# A minibinder for a Micrococcales polyketide cyclase

The target is a polyketide cyclase from Micrococcales, and its designed partner is a helical minibinder of 63 residues.

Target sequence: MSTFNALVITAEPGVPFVDMVREVDAPVADVFRAHTDPALVAQWVGPRELTMKIDSWDPKIGGTWAFTHTDPEGNVYGFRGVFHDVVPNQGIVRTFEFDGFPGHTSLERVELEDLGGRTRIRSHSVFQSQEDRDGMVASGMERGVREGYERMDELLGLRAS

Starting binder: KILTEEEMEMFEKFVKENGITEEERERMLPVLLFFVAVAKNGLFGAPTKEEFQKILEVLKANL

Structure prediction before any mutation:
């Protein structure tokens, strides 16, 4: 039972943010590309049963991103945000919102630390309120994020799919 | 459509058991739909029964 690549989530009471740490057995360049190349993002973000279509993806300060997910019944759900920082092989700052529910925008910072051929991912996500933070955590955040990073591992050839 | 029949039944049971007023229910429902939609249709997959119940407790705490 290895603790390598274990996801650690910290959601302290009374603050509207979540911190996460996850190590990946790939160089920072590969992990950065998994976060910024839309063809790769479409392969690991979100539940496996949904099909992602990238509608816009401009990873630079002020650039927008948007994608839709389509479920097996054909329903379409849109997500969007703005990049506020993109530093090659080091990190990203961006917003996130769901098109159907304005006013719940969150802000995420992802930092990549070079461990000598391996990467430590640190994320800090800030929500509009304690209720938004607690509700997102309660909605299966650990399970979904863990499964997403497992798909990133598969994508990078680090585990069998 | 966002909530399954079972999820809707869980919500209505929670409302009844906790003495939640119709006005409070009307405030809770849009936020519940938001959390479930973002999980199910975007990020995490459909909440489990335990996760759905925790969402309800979060919403109650913020009434």

The target's site combines an aromatic strand surface (His69, Tyr77, Phe79, Phe96, Phe98), loop residues including Phe101 and His104, and a largely helical stretch from Glu131 to Glu147. The binder approaches it with its second and third helices and the loop between them. However plausible, all structures and binding effects described here are computed, not measured.

Each candidate is made from, and compared with, the current lead, which is initially the starting binder. Mutations always refer to binder residues.

## 1. Phe34→His + Val38→Phe + Ile55→Val

Introduced into the binder, these mutations compromise its predicted affinity. In helix 2, Phe34 rests against target Phe98, Phe101 and His104, whereas the more polar histidine keeps only Phe101. The larger residue 38 adds target Phe79, and the smaller residue 55 retains target Ala138 and Ser139. Lost aromatic packing may outweigh the gain, although binder Phe35 and Phe44 also shed contacts.

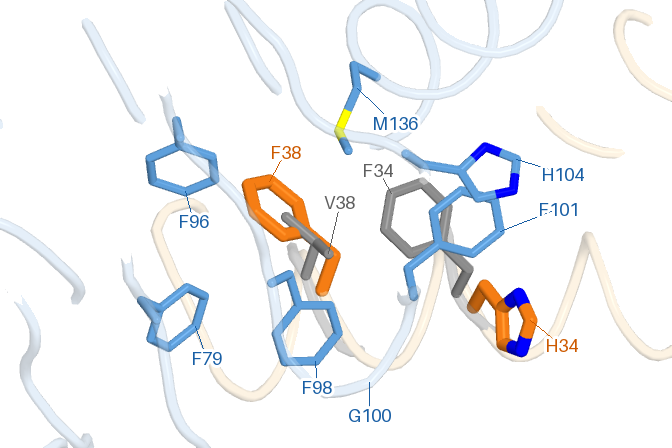
Val38→Phe + Phe34→His near target Phe79, Phe98 and Phe101, with old side chains gray, new ones orange and target residues blue. Throughout, dashed lines are the polar contacts of just the one model drawn; the text follows the consensus of the predictions, so the two can differ.

## 2. Gly42→His + Ile55→Leu + Leu59→Arg

In silico, this combination should sharply lower affinity for the target. No reliable binding arrangement emerges. In the current lead, Gly42 lies close to target Pro47, His69 and Phe79, so a histidine ring might crowd that spot. Its effect cannot be separated from those of the helix 3 mutations.

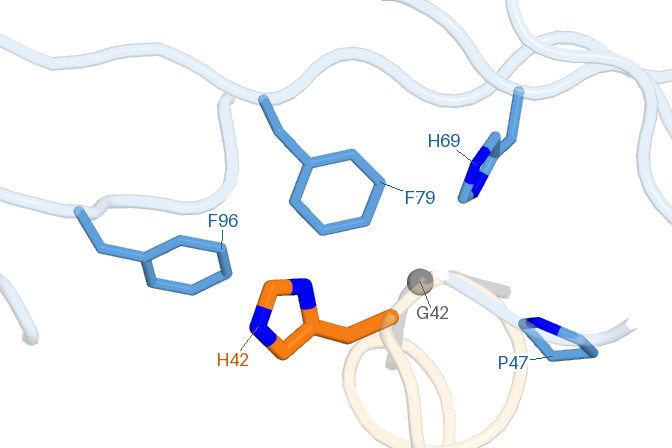
Gly42→His laid onto the current lead's pose, beside target Pro47, His69, Phe79 and Phe96.

## 3. Lys1→Arg + Val38→Ile + Glu51→Ala

Following these mutations, the binder is expected to bind far less tightly. Its placement becomes uncertain, leaving only the old contacts as a guide. Alanine cannot maintain the salt bridge from Glu51 to target Arg143, and isoleucine adds bulk where Val38 meets target Phe96, Phe98 and Met136. Either could matter more than the change at Lys1, which only grazes the target.

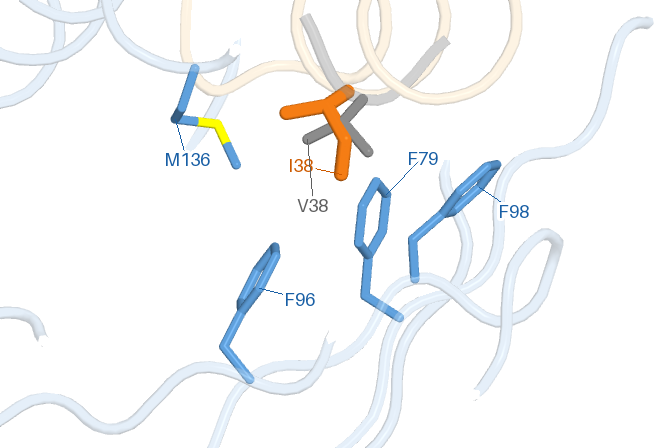
Val38→Ile among target Phe79, Phe96, Phe98 and Met136.

## 4. Asn41→Glu + Glu51→Lys

This variant, set against the current lead, is modelled as a much weaker binder. It has no dependable pose. Lysine puts a positive charge where Glu51 pairs with the positive target Arg143, while glutamate brings a negative one where Asn41 lies against target Tyr77. Repulsion and the cost of removing water from a charged group are both reasonable suspects.

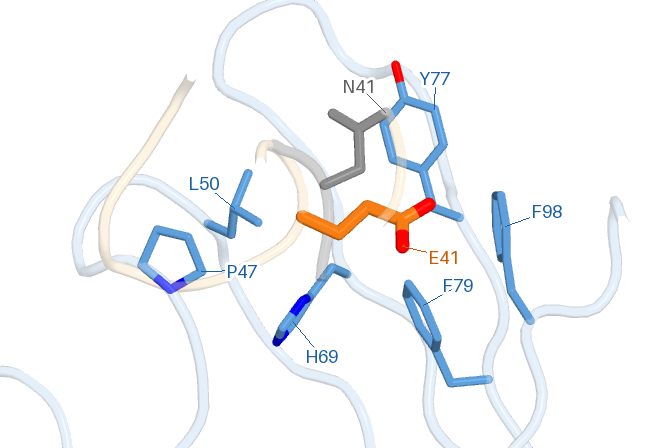
Asn41→Glu superimposed on the current lead's pose, near target His69, Tyr77 and Phe79.

## 5. Phe34→Asn + Leu43→Met

Computed against the current lead, this pair is strongly negative for binding. Asparagine at 34, like histidine earlier, keeps target Phe101 but gives up Phe98 and His104. Methionine at 43 preserves leucine's contact with target Phe96, though binder Val38 loses touch with that ring. The recurring pattern suggests that position 34 needs a larger aromatic face.

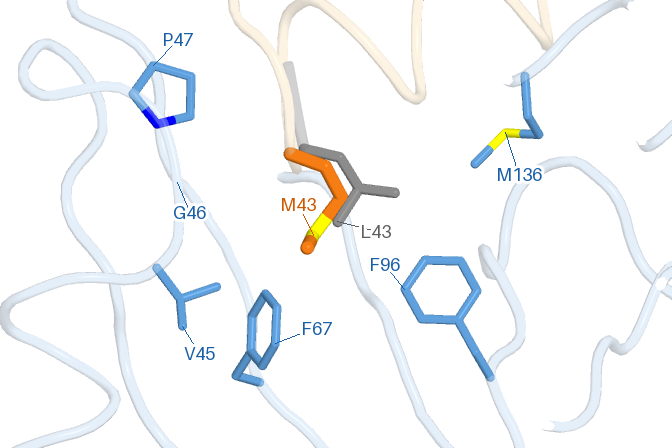
Leu43→Met with target Val45, Pro47, Phe67 and Phe96.

## 6. Ile2→Gln + Leu43→Glu + Pro47→Ser

In predicted binding, this variant is severely impaired. The complex cannot be modelled with confidence. Binder Ile2 and Pro47 have little or no contact in the current lead, but Leu43 leans on target Phe96. A carboxylate is a poor partner for that nonpolar ring, which makes it a likely contributor.

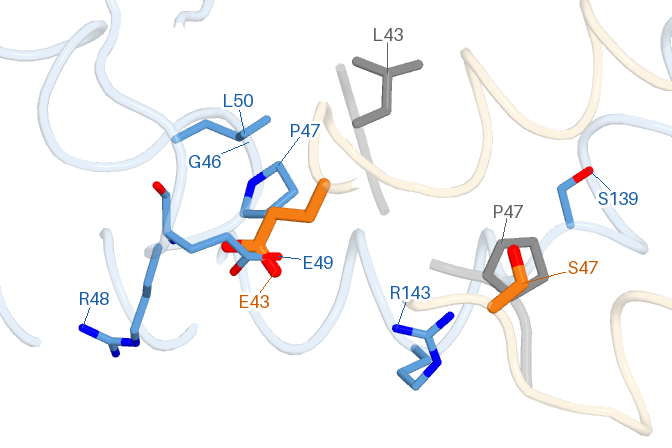
Leu43→Glu + Pro47→Ser laid onto the current lead's pose, with target Pro47, Leu50, Ser139 and Arg143.

## 7. Lys54→Arg + Leu59→Ala

Introduced into helix 3, these mutations greatly reduce predicted affinity. No convincing pose remains, although Lys54 only brushes target Ala138 and Leu59 only brushes target Glu131. Such marginal contacts do not explain the loss.

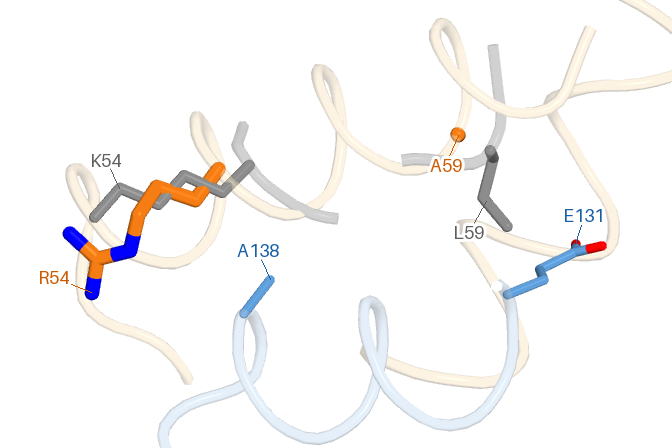
Lys54→Arg + Leu59→Ala alongside target Glu131 and Ala138.

## 8. Gly42→Val + Phe44→Val

In silico, these two valines should lower affinity for the target. Val42 gains a backbone hydrogen bond with target Gly46 and packing against Phe79 and Phe96. In the binder's loop, however, residue 44 leaves target Met136, Ser139, Gly140 and Met141, loses its backbone hydrogen bond to Arg143, and settles against Arg143, Gly144 and Glu147. Binder Val38 and Leu43 also lose aromatic partners. The new contacts apparently fail to repay the ones surrendered.

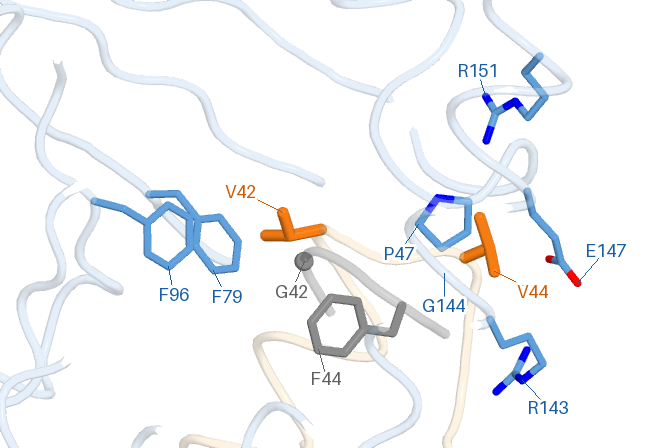
Phe44→Val + Gly42→Val near target Phe79, Phe96, Arg143, Gly144 and Glu147.

## 9. Phe35→His + Phe44→Glu + Glu51→Ala

With these mutations, the binder is predicted to hold the target much less tightly. Its position on the target is unresolved. Both replaced phenylalanines cover target Met136, whose nonpolar side chain is poorly matched by histidine or glutamate. Removing Glu51 also removes the acidic partner of target Arg143, so several losses probably compound.

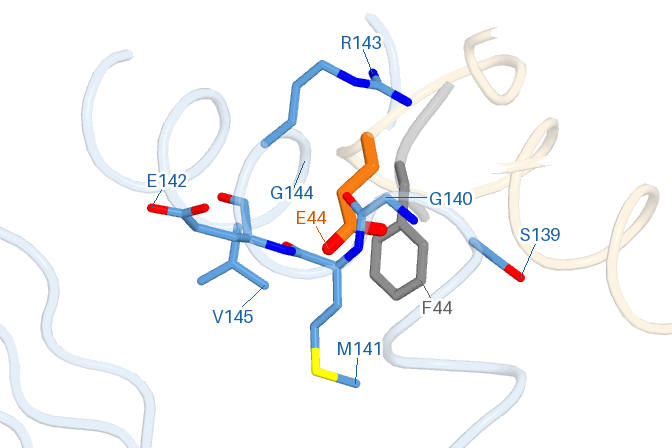
Phe44→Glu superimposed on the current lead's pose, beside target Gly140, Met141, Arg143 and Gly144.

## 10. Phe35→Trp + Val38→Lys

Set against the current lead, this candidate is expected to be a far weaker binder. It yields no trustworthy complex. In the old arrangement, lysine would carry a charge into Val38's hydrophobic seat among target Phe96, Phe98 and Met136. Tryptophan might also be too large where Phe35 meets the target helix at Gly135.

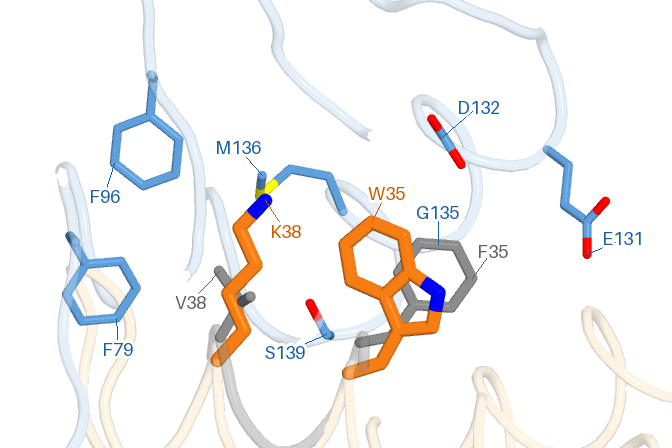
Phe35→Trp + Val38→Lys with target Phe96, Asp132, Gly135 and Met136.

## 11. Val38→Phe + Phe44→Ile + Asn62→Gly

The computed outcome of this combination is strongly negative for binding. Without a credible pose, the cause remains open. Isoleucine lacks the flat ring that Phe44 lays against target Gly140 and Gly144, phenylalanine demands more room at 38, and glycine removes the side chain with which Asn62 can reach target Glu131.

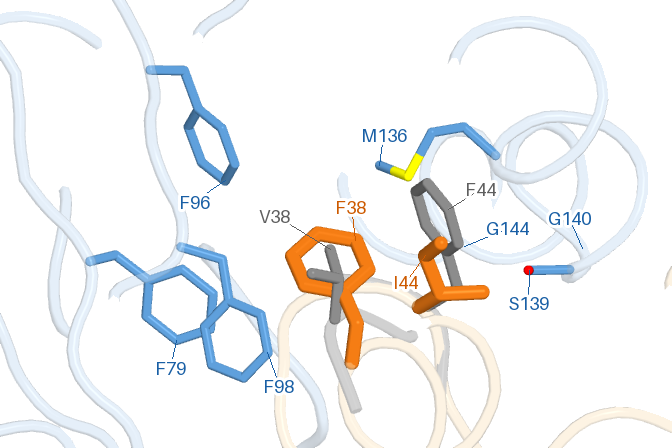
Phe44→Ile + Val38→Phe among target Phe96, Phe98, Met136, Gly140 and Gly144.

## 12. Val38→Leu + Leu43→Phe + Glu51→Tyr

As for predicted binding, this variant is greatly impaired. It cannot be placed reliably on the target. Residues 38 and 43, both neighbours of target Phe96 in the current lead, stay hydrophobic but grow, so shape may be at fault. Tyrosine's inability to form the salt bridge with target Arg143 is an equally possible cause.

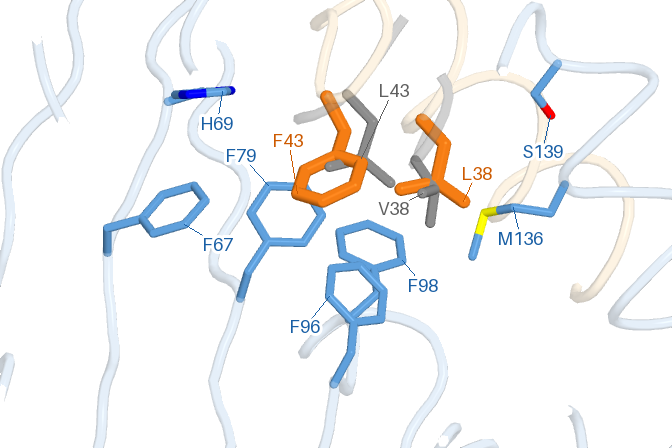
Leu43→Phe + Val38→Leu near target Phe67, Phe79, Phe96 and Phe98.

## 13. Phe34→Tyr + Asn41→Leu

Introduced into the binder, this pair improves predicted affinity, and the candidate becomes the current lead. Tyr34 keeps the ring contacts with target Phe98, Phe101 and His104. Leu41 keeps both the contact with target Tyr77 and the backbone hydrogen bond to His69, which needs no polar side chain on the binder. The unchanged partners do not explain the gain, though leucine may suit the Tyr77 ring better than an amide does. Neither mutation can be credited alone.

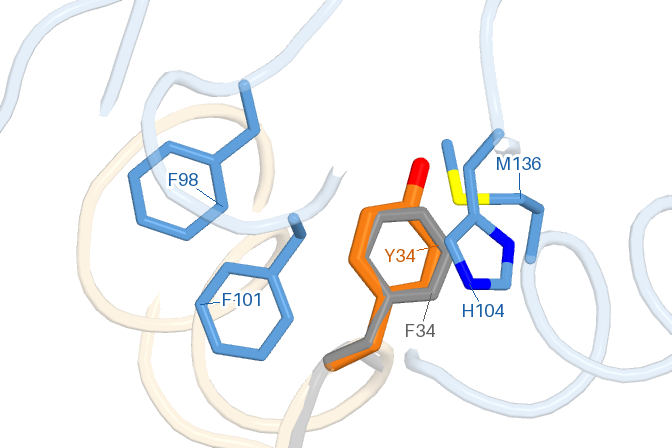
Phe34→Tyr beside target Phe98, Phe101, His104 and Met136.

## 14. Phe44→Leu + Leu59→Ala + Asn62→Lys

In silico, these mutations should lower affinity steeply. The binder adopts a different pose, with residue 44 moving from the region of target Met136 and Gly144 to Phe67, His69, Phe79 and Phe96. Leu59 and Asn62 both rest on target Glu131 in the current lead, while their replacements make no lasting contact. Together, the original residues may hold the binder in register.

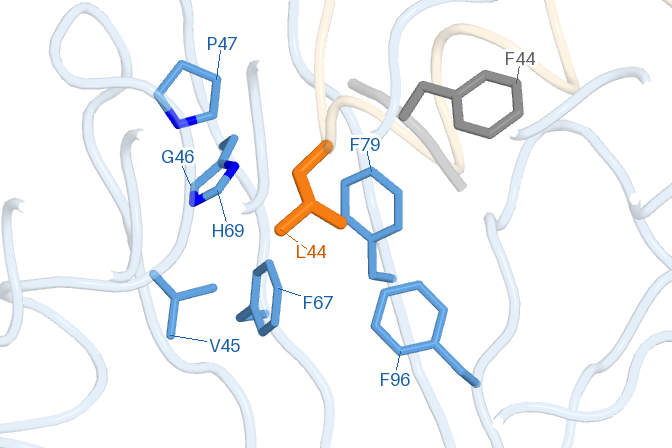
Phe44→Leu with the old binder laid onto the new pose, near target Phe67, His69, Phe79 and Phe96.

## 15. Pro30→Phe + Phe35→Gln

After these mutations, the binder is expected to bind far more loosely. No well-defined pose is found. Glutamine offers a polar amide where Phe35 covers target Asp132, Gly135 and Met136, probably weakening nonpolar packing. Pro30 only skims target Phe101, but a bulky replacement could disturb its surroundings.

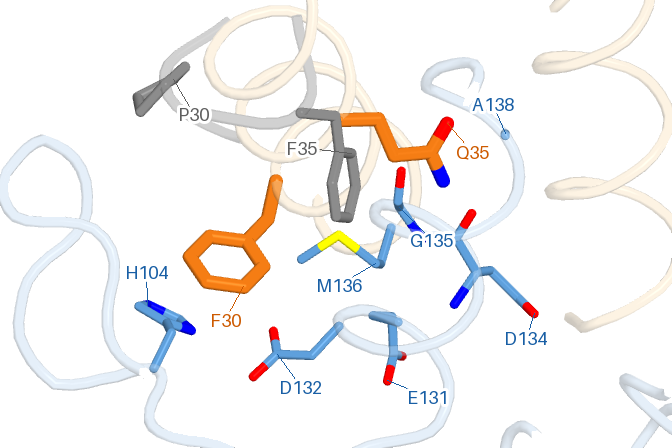
Phe35→Gln + Pro30→Phe with target His104, Asp132, Gly135 and Met136.

## 16. Lys1→Arg + Phe35→Ile + Ala37→Gly

This variant, set against the current lead, is predicted to be a stronger binder and takes its place. Ile35 keeps target Gly135 and Met136 while releasing Asp132. Gly37 gives up alanine's packing against target Phe98 and Phe101, and Arg1 lightly touches target Tyr77.

Elsewhere, binder Ile2 now meets target Phe98, binder Val31 meets target Glu131, and Tyr34 hydrogen-bonds to the backbone of target His104, although Phe44 loses target Ser139. The smaller side chains may let their neighbours settle closer, but no single mutation's contribution is isolated.

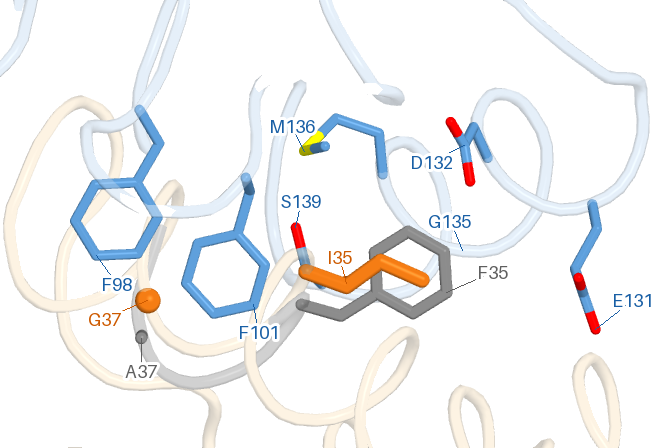
Phe35→Ile + Ala37→Gly near target Phe98, Phe101, Gly135 and Met136.

## The resulting design

Candidate 16 is the best overall and is predicted to bind far better than the starting binder. It carries Lys1→Arg + Phe34→Tyr + Phe35→Ile + Ala37→Gly + Asn41→Leu.

Final binder: RILTEEEMEMFEKFVKENGITEEERERMLPVLLYIVGVAKLGLFGAPTKEEFQKILEVLKANL

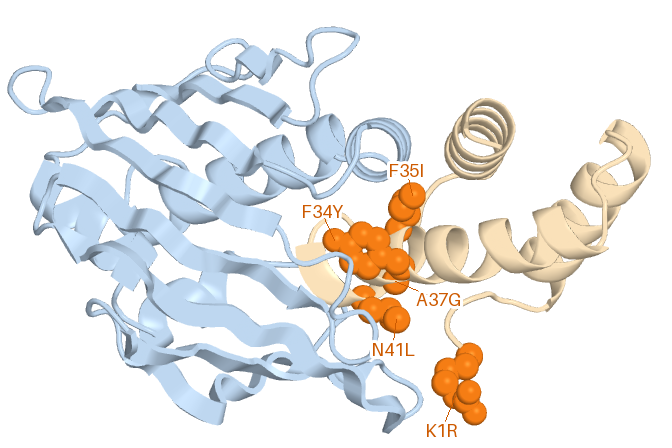
The final complex, with the target pale blue, the binder pale orange and the side chains that differ from the start as orange spheres.

## What this target wants from a binder

Because every candidate combines mutations, preferences at individual positions are inferences. Along helix 2, the predictions favor a closely fitted, mostly nonpolar face. Position 34 suits tyrosine or phenylalanine, spanning target Phe98, Phe101 and His104, with tyrosine also able to hydrogen-bond. Position 35 suits isoleucine or phenylalanine against target Gly135 and Met136. Valine at 38 and leucine at 43 fit against target Phe96, leucine at 41 suits target Tyr77, and positions 37 and 42 are best kept small.

Beyond that helix, the predictions favor keeping Phe44 against target Met136, Gly140 and Gly144, and the acidic Glu51 opposite target Arg143. Binder Ile55, Val58, Leu59 and Asn62 extend the interface along the target helix to Glu131.

The predictions disfavor smaller polar residues at 34, polar or oversized ones at 35, and charges at 38, 41, 43 or 44. Even conservative exchanges deserve caution, since every candidate that replaces Val38, Leu43, Phe44, Glu51 or Leu59 is predicted to bind less well.